# Fitting a helical minibinder to a DUF2147 protein

How does a small protein hold on to a surface that is partly greasy and partly acidic? This site, on a DUF2147 domain-containing protein from Rhodoferax, places hydrophobic side chains close to carboxylates on its strands, with polar loops alongside. A binder has to cover the first without stranding the others away from water.

Target sequence: MRPLNAVFLIALLAMSTTASAQNDAPTSSPASCPSPSQITPLHLYGLWRAEFEGQAQGATVLFERHPELSGSVSGGVNRNGAKALVAGDVDNGEFTLEESSDGQRITATWLGKVVENSCGKEIRGTWHKDSTQTSYPFVLRKVPGWQ

Starting minibinder, 75 residues: DPDPYSFEGYVKAREVFRRVRAAAEANGLSDEEILALLREQLPDLSEEIIREMAELIRRGEGSLGEDMLEVWQSQ

Backbone model:
């Protein structure tokens, strides 16, 4: 393994914003539009859609409260009927999710960041297959109206 | 019940890591106090893994990192 933590570097960039942009980063109240650092597992619960760069097929992801770990979410990912378990967390806007097709081995990981000004409803990063070099950029978007 | 080196074991290890790091920062915990907390919360992990987690906390790392994850993926 390696300094090929390029995953972290990739996630770093696209969204960093030239943010000097004055009107593009409104300060919303935490109750109505939380900033990335204000996102907690509670904000993640519900249904999300995932799209992967270079793949025609996306996925749905459902998060729920982790039954034993209050700082984590658990749930499932469904790729057109192929299901896997997921569990993960968010910390200071950094999103981490492990995926397991059999509930025992970690078969993939997702490493991303909550997007600025998305009110916690968009996460971007990189999906990695197991410990291989295979990876794809992803976007997760929360499905509107889902509880 | 769960294998500490399973999918769920990793999720627990990461949550414990974050909690101990937060406690260490908030309370100025010594290296030995950090080790003691990690051993208490993760008694089934190897001493080598516990010491690596403590070192990551001492350096202020925000995550377990790819090398640590690989331990779980090599099962």
């Amino acid at each position: 393994m390696r300094p090929l933590n390029a995953v972290f570097l990739i996630a770093l960039l696209a969204m960093s914003t030239t943010a000097s942009a004055q009107n593009d980063a409104p300060t919303s109240s935490p109750a109505s539009c939380p900033s990335p650092s204000q996102i907690t597992p509670l904000h993640l619960y519900g249904l999300w859609r995932a799209e992967f760069e270079g793949q025609a097929q996306g996925a749905t992801v459902l998060f729920e409260r982790h039954p034993e770990l209050s700082g984590s979410v658990s749930g499932g990912v469904n790729r057109n009927g192929a299901k896997a378990l997921v569990a993960g967390d968010v910390d200071n806007g950094e999103f981490t999710l492990e995926e397991s097709s059999d509930g025992q081995r970690i078969t993939a990981t997702w490493l991303g960041k909550v997007v600025e000004n998305s009110c916690g409803k968009e996460i971007r990063g990189t999906w990695h297959k197991d410990s291989t070099q295979t990876s794809y950029p992803f976007v997760l978007r929360k499905v509107p109206g889902w509880q | 019940d769960p294998d500490p080196y399973s999918f769920e074991g990793y999720v627990k290890a990461r949550e414990v890591f974050r909690r101990v790091r937060a406690a260490a920062e908030a309370n100025g915990l010594s290296d030995e106090e950090i080790l003691a907390l990690l051993r208490e919360q993760l008694p089934d992990l190897s001493e080598e893994i516990i010491r690596e987690m403590a070192e990551l906390i001492r350096r202020g790392e925000g995550s377990l990192g790819e090398d640590m994850l690989e331990v779980w993926q090599s099962q």

Each design mutates the baseline, the highest-ranked design so far. All structures and outcomes here are a computer model's predictions, and none has been measured.

## Helix 1, the serine loop and the acidic strands

The first design is E15→F. The binder's E15, in helix 1, rests against target L69 and G71, and hydrogen bonds to the backbone of G71 and S72 and to the S72 side chain.

It ranks lower. Phenylalanine still touches L69 and G71 but cannot make the hydrogen bonds, which suggests that this loop needs a polar partner as well as cover.

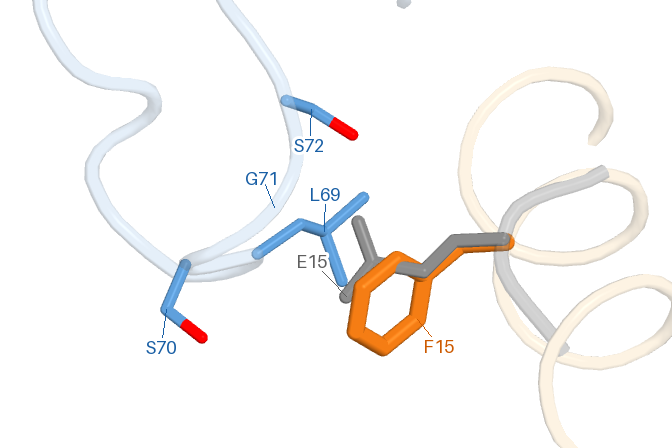
E15→F beside target L69, S70, G71 and S72, with the old side chain gray, the new one orange and target residues blue. These views use one predicted model apiece and draw its polar contacts as dashes; the discussion ignores those that don't recur across predictions.

Next is R14→Q + E15→Y + Q73→L. Besides E15's loop contacts, this involves binder R14, which touches target T96 and forms salt bridges with D89 and E98, and binder Q73, which reaches from helix 4 to target I106 and D130.

By the model, this design is far less likely to bind, and it has no reliable placement. Losing two charged side chains is a plausible cause, though the three mutations cannot be separated.

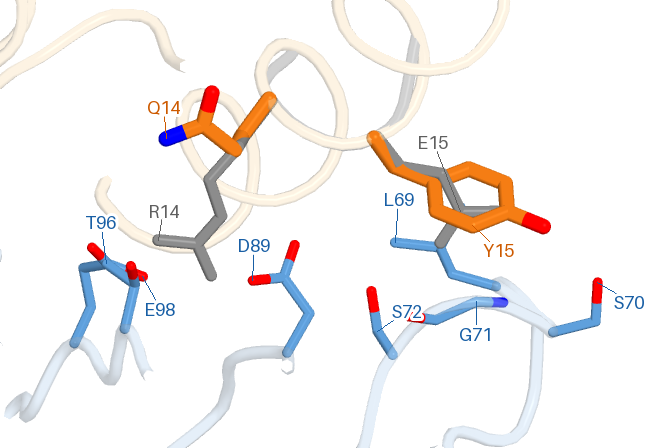
R14→Q and E15→Y with the target's L69–S72 loop, D89, T96 and E98.

R14→A changes only the arginine that spans target D89, T96 and E98.

The design ranks far lower, again without a dependable pose. Alanine has neither the reach nor the charge to meet those carboxylates, so R14 looks like an anchor.

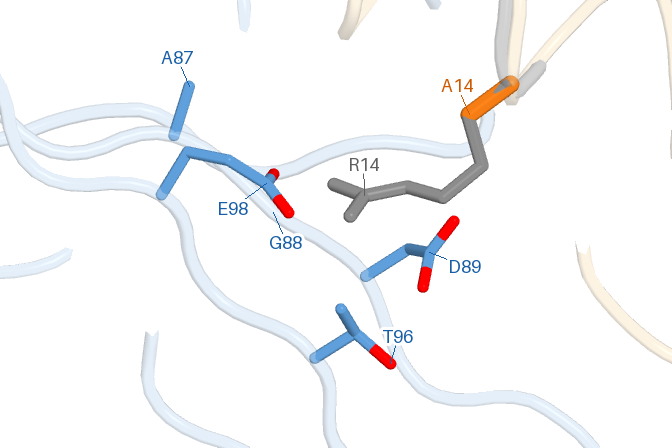
R14→A near target A87, G88, D89, T96 and E98.

## The hydrophobic patch

F7→M alters the start of helix 1. Binder F7 lies against target L85, V86, A87, E98, S100, G103, Q104 and I106, and shares a backbone hydrogen bond with Q104.

This design ranks higher and becomes the baseline. Methionine keeps the backbone bond and most of the patch, giving up A87 and G103 and adding E99, while binder S6 now meets Q104. A flexible chain may fit this surface more comfortably than a rigid ring.

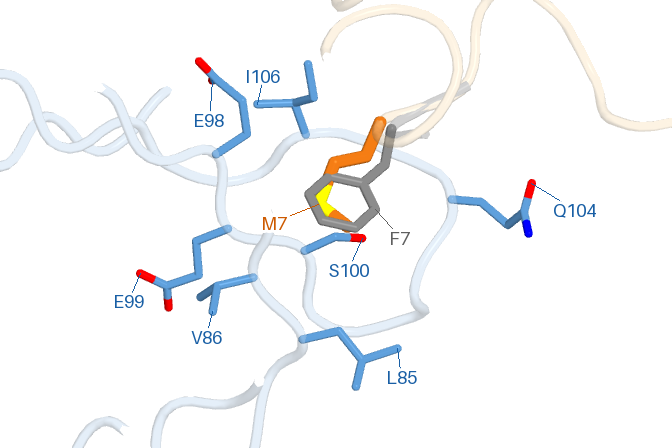
F7→M among target L85, V86, E98, E99, S100, Q104 and I106.

## Along the polar face of helix 1

E15→K + R18→F + R19→Y changes the loop-binding glutamate and two nearby arginines. Binder R18 pairs with target D89, touches D91 and hydrogen bonds to the G71 backbone, while R19 hydrogen bonds to target S70.

The model finds binding far less likely and settles on no clear pose. A charge reversal and two aromatic rings probably disrupt the polar network, in unknown proportions.

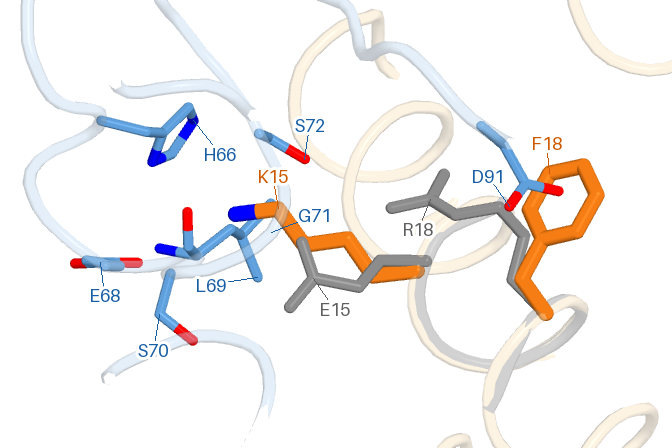
E15→K and R18→F with target H66, the E68–S72 stretch and D91.

In S6→M + E8→R + L29→W, the outgoing S6 touches target Q104, E8 hydrogen bonds to target H66, and L29 sits in a binder loop with no consistent target contact.

The result ranks far lower, and its position on the target is uncertain. Arginine may be a poor partner for H66, but either of the other mutations could be responsible.

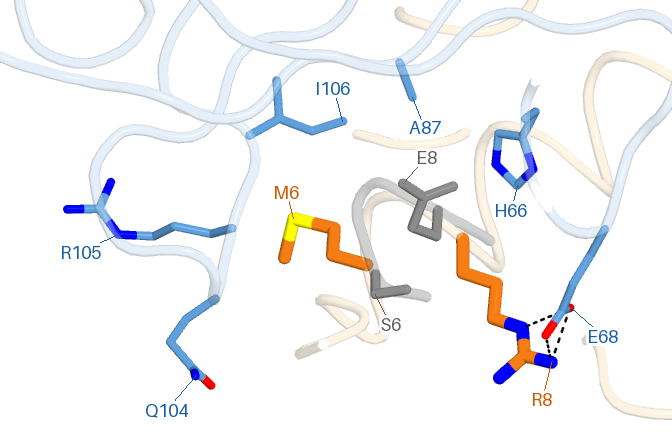
S6→M and E8→R with target H66, E68, A87, Q104, R105 and I106.

E33→Q removes a charge from helix 2, where the glutamate only grazes target R2, P3 and L4.

The ranking is essentially unchanged, and the baseline stays. Glutamine makes no lasting contact, so this charge seems to matter little.

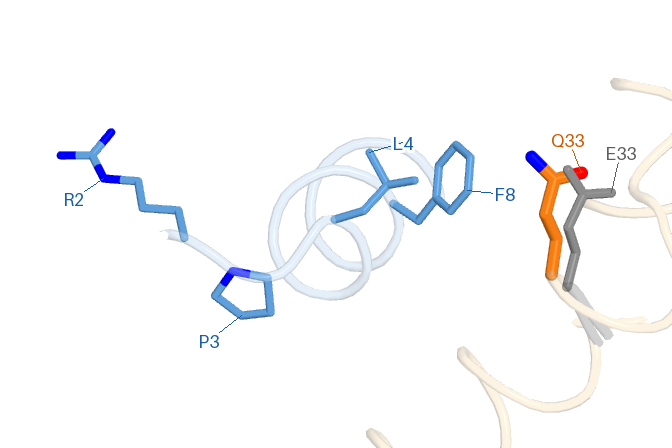
E33→Q near target R2, P3, L4 and F8.

R14→K + E15→N + R19→M returns to helix 1. Binder R14 bridges target D89 and E98, E15 holds G71 and S72, and R19 bonds to S70.

This combination is far less likely to bind, by the model. Lysine keeps both salt bridges and hydrogen bonds to T96, but asparagine retains only a bond to S72, and methionine loses S70. The weakened hold on the loop is a reasonable suspect, although no single mutation is isolated.

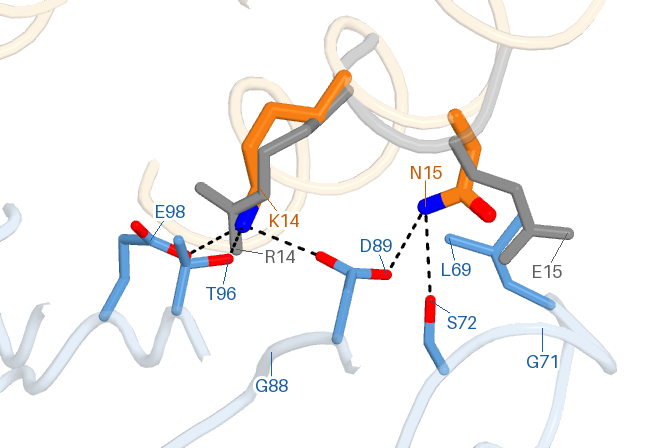
R14→K and E15→N with target L69, G71, S72, D89, T96 and E98.

E15→I + N27→Y + Q41→F makes three binder positions more hydrophobic. E15 bonds to the serine loop, N27 at the end of helix 1 touches target F8, and Q41 in helix 2 has no regular partner.

The design falls far below the baseline. Isoleucine leaves the loop and touches D89, tyrosine only brushes F8, and phenylalanine finds target L9 and L13. That added hydrophobic contact apparently cannot make up for what is lost, which includes E15's hydrogen bonds.

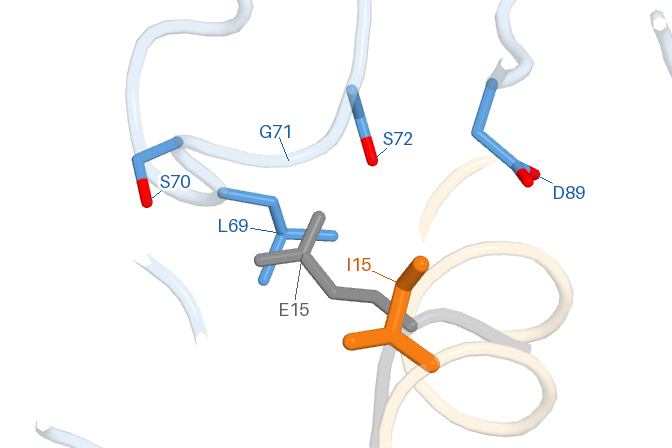
E15→I with the target's L69–S72 loop and D89.

## The edges of the interface

Q73→T shortens the helix 4 residue that touches target D130.

It ranks about level with the baseline and is not carried forward. Threonine loses the contact and the binder shifts, with R14 giving up its salt bridge to target E98 and gaining a hydrogen bond to T96. The D130 contact appears dispensable.

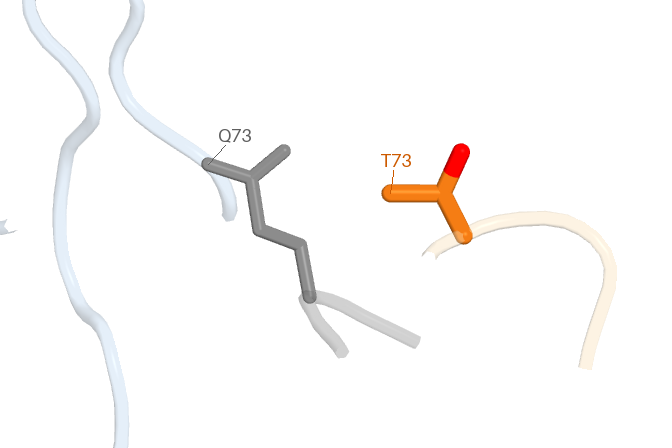
Q73→T, with no target residue near enough to be drawn.

R18→E reverses the charge of the binder residue that meets target D89, D91 and the G71 backbone.

Predicted binding becomes far less likely, with no trustworthy pose. A carboxylate facing two aspartates should be repelled, and it cannot replace arginine as a hydrogen bond donor.

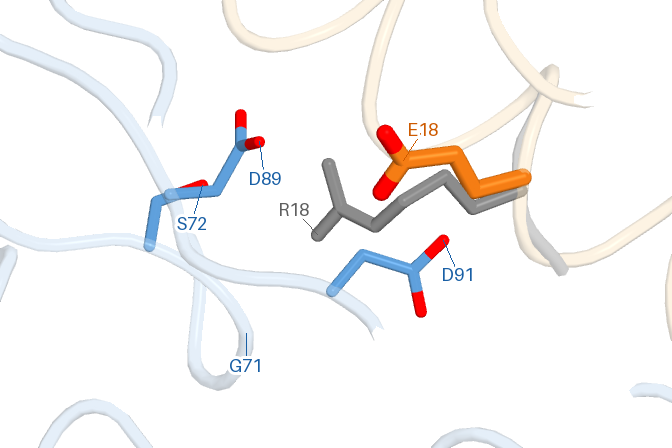
R18→E near target G71, S72, D89 and D91.

L37→K puts a charge on helix 2, in place of a leucine with no persistent target contact.

The model ranks it higher, making it the new baseline. Lysine has no persistent contact either. Elsewhere, binder R18 gains a salt bridge with target D91, while E15 loses its bond to the S72 backbone. Extra positive charge might suit an acidic site, but the contacts offer no direct explanation.

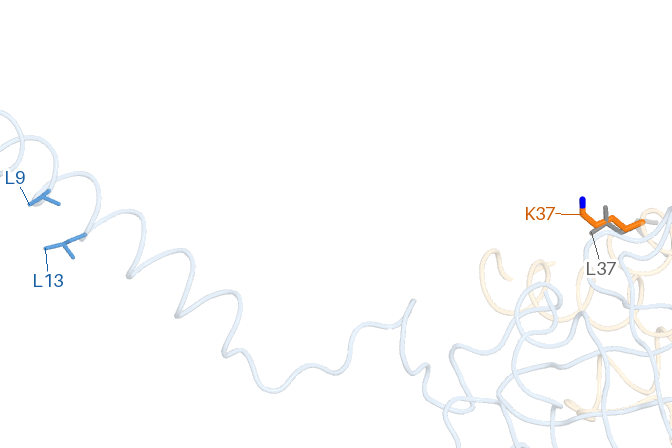
L37→K with target L9 and L13.

## Helix 4 and the strands

D1→Q + I49→V + L69→R spreads across the binder. D1 at the N-terminus and I49 in helix 3 have no stable target contacts. The binder's own L69, in helix 4, lies against target T109.

This design is more likely to bind, by the model, and takes over as the baseline with all three mutations. Q1 and V49 also lack stable contacts, while R69 keeps T109 and forms a salt bridge with target E98. Binder R14 releases E98 and hydrogen bonds to T96, and E15 gains a bond to the S70 backbone. Sharing the acids between arginines may help, but the gain belongs to the set.

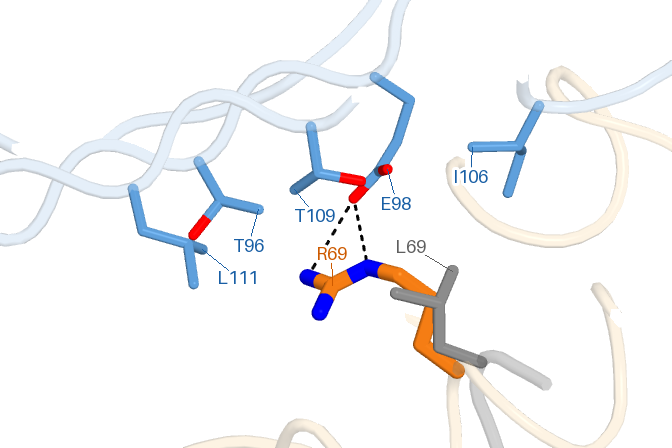
Binder L69→R with target T96, E98, I106, T109 and L111.

R69→I changes only that binder arginine, with its contacts to target E98 and T109.

The design ranks lower. Isoleucine keeps T109 but loses E98, which pairs with R14 again. Since the other two mutations remain, this supports a contribution from R69 itself, probably through its salt bridge.

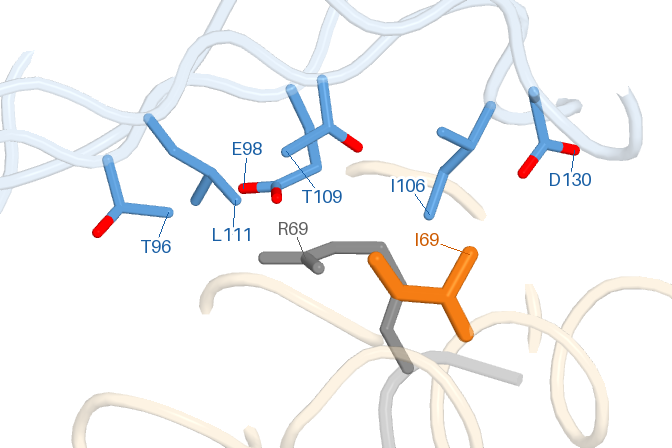
Binder R69→I with target T96, E98, I106, T109, L111 and D130.

## Helix 1, from the patch to the loop

M7→W enlarges the binder residue that covers target L85, V86, E98, E99, S100 and I106 and bonds through its backbone to Q104.

Tryptophan ranks far lower. It covers much the same patch, but the binder moves, losing the backbone bond along with the S6 contact to target Q104 and the E8 bond to target H66. The large ring probably keeps the helix from seating as before.

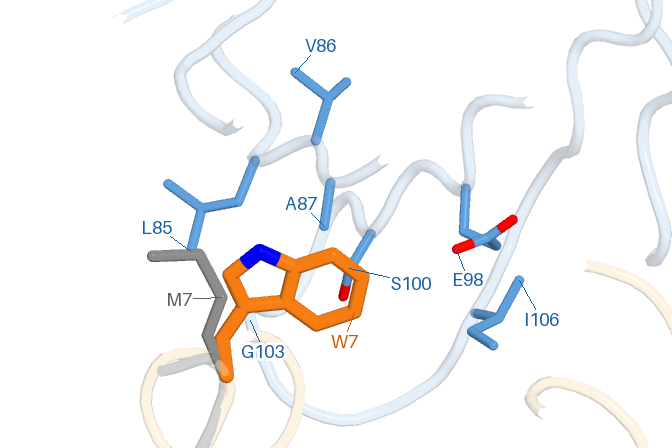
M7→W among target L85, V86, A87, E98, S100, G103 and I106.

E8→D trims one methylene from the binder glutamate that hydrogen bonds to target H66.

The model judges this design far less likely to bind. Aspartate keeps the H66 bond, although E15 loses the S70 backbone and R14's bond to T96 moves to that residue's backbone. These small changes do not account for so large a drop. Shorter reach, or aspartate's weaker preference for helices, could contribute.

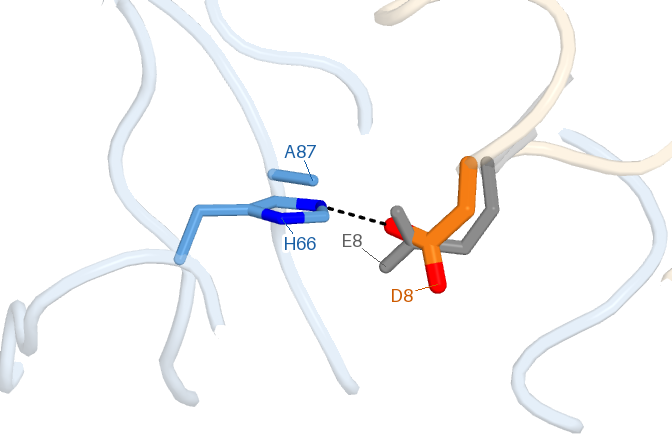
E8→D with target H66 and A87.

In K12→I + R21→Y + E66→V, binder K12 rests on target L69, R21 forms a salt bridge with target D91, and E66 in helix 4 just skims target L111.

The trio ranks far lower. Isoleucine still touches L69, but tyrosine and valine make no sustained contacts. The missing D91 salt bridge may matter, though three charges disappear together.

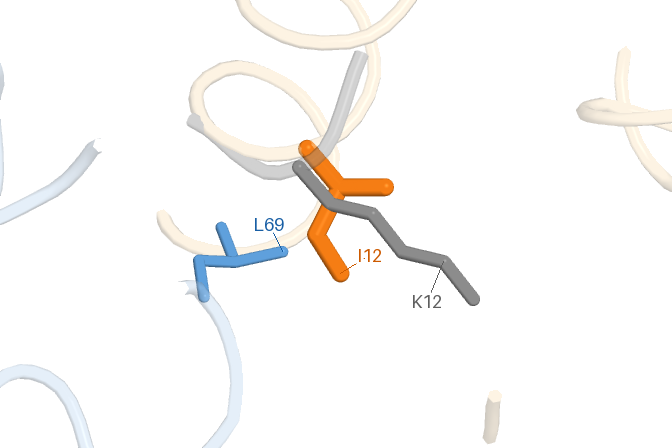
K12→I beside target L69.

E15→S + R18→K + R21→Q keeps all three positions polar. Binder E15 bonds along target S70–S72, R18 meets G71, D89 and D91, and R21 pairs with D91.

By the model, binding is far less likely. Serine touches only target L69, lysine hardly reaches the aspartates, and glutamine loses D91. Polarity alone seems insufficient without the right reach and charge, although the individual costs are unknown.

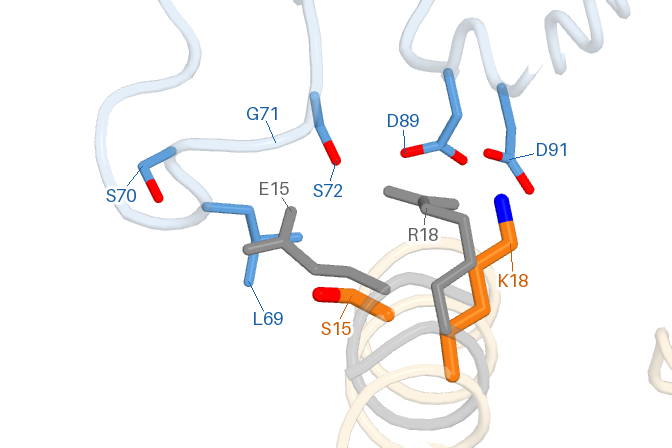
E15→S and R18→K with the target's L69–S72 loop, D89 and D91.

## What this target wants

The best design carries D1→Q + F7→M + L37→K + I49→V + L69→R. It ranks far higher than the start, and the model is confident in its interface.

Final sequence: QPDPYSMEGYVKAREVFRRVRAAAEANGLSDEEILAKLREQLPDLSEEVIREMAELIRRGEGSLGEDMREVWQSQ

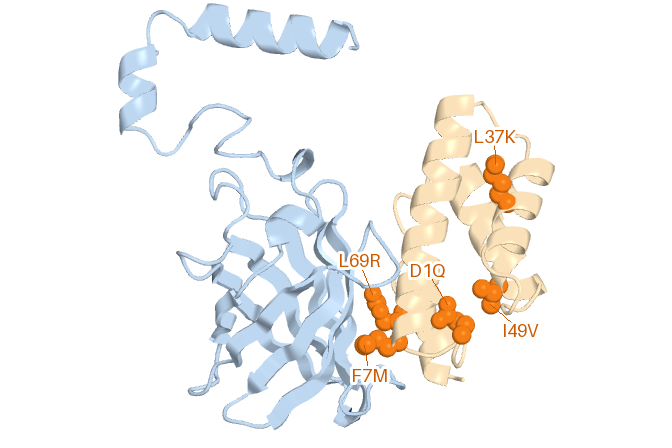
The final complex, with the target pale blue, the binder pale orange and side chains that differ from the start as orange spheres.

The predictions favor an interface carried by helix 1. Binder position 7 suits a flexible hydrophobic side chain over target L85, V86 and I106, with methionine ahead of phenylalanine and tryptophan well behind. Position 8 prefers glutamate to aspartate beside target H66. Position 15 favors a glutamate that can hydrogen bond along the target's S70–S72 loop. Every design replacing it ranks lower, though only phenylalanine is tested alone.

The acidic strands call for arginines: binder R14 and R18 at target D89, and binder R69, from helix 4, at target E98. R21 at target D91 also looks worth keeping, on weaker evidence. Lysine is favored over leucine at binder position 37 for unclear reasons, while positions 33 and 73 tolerate the polar replacements tried.

The predictions argue against extra bulk at position 7, a shorter acid at 8, a stripped side chain at 14, a negative charge at 18, and trading the helix's hydrogen bonds and salt bridges for hydrophobic cover.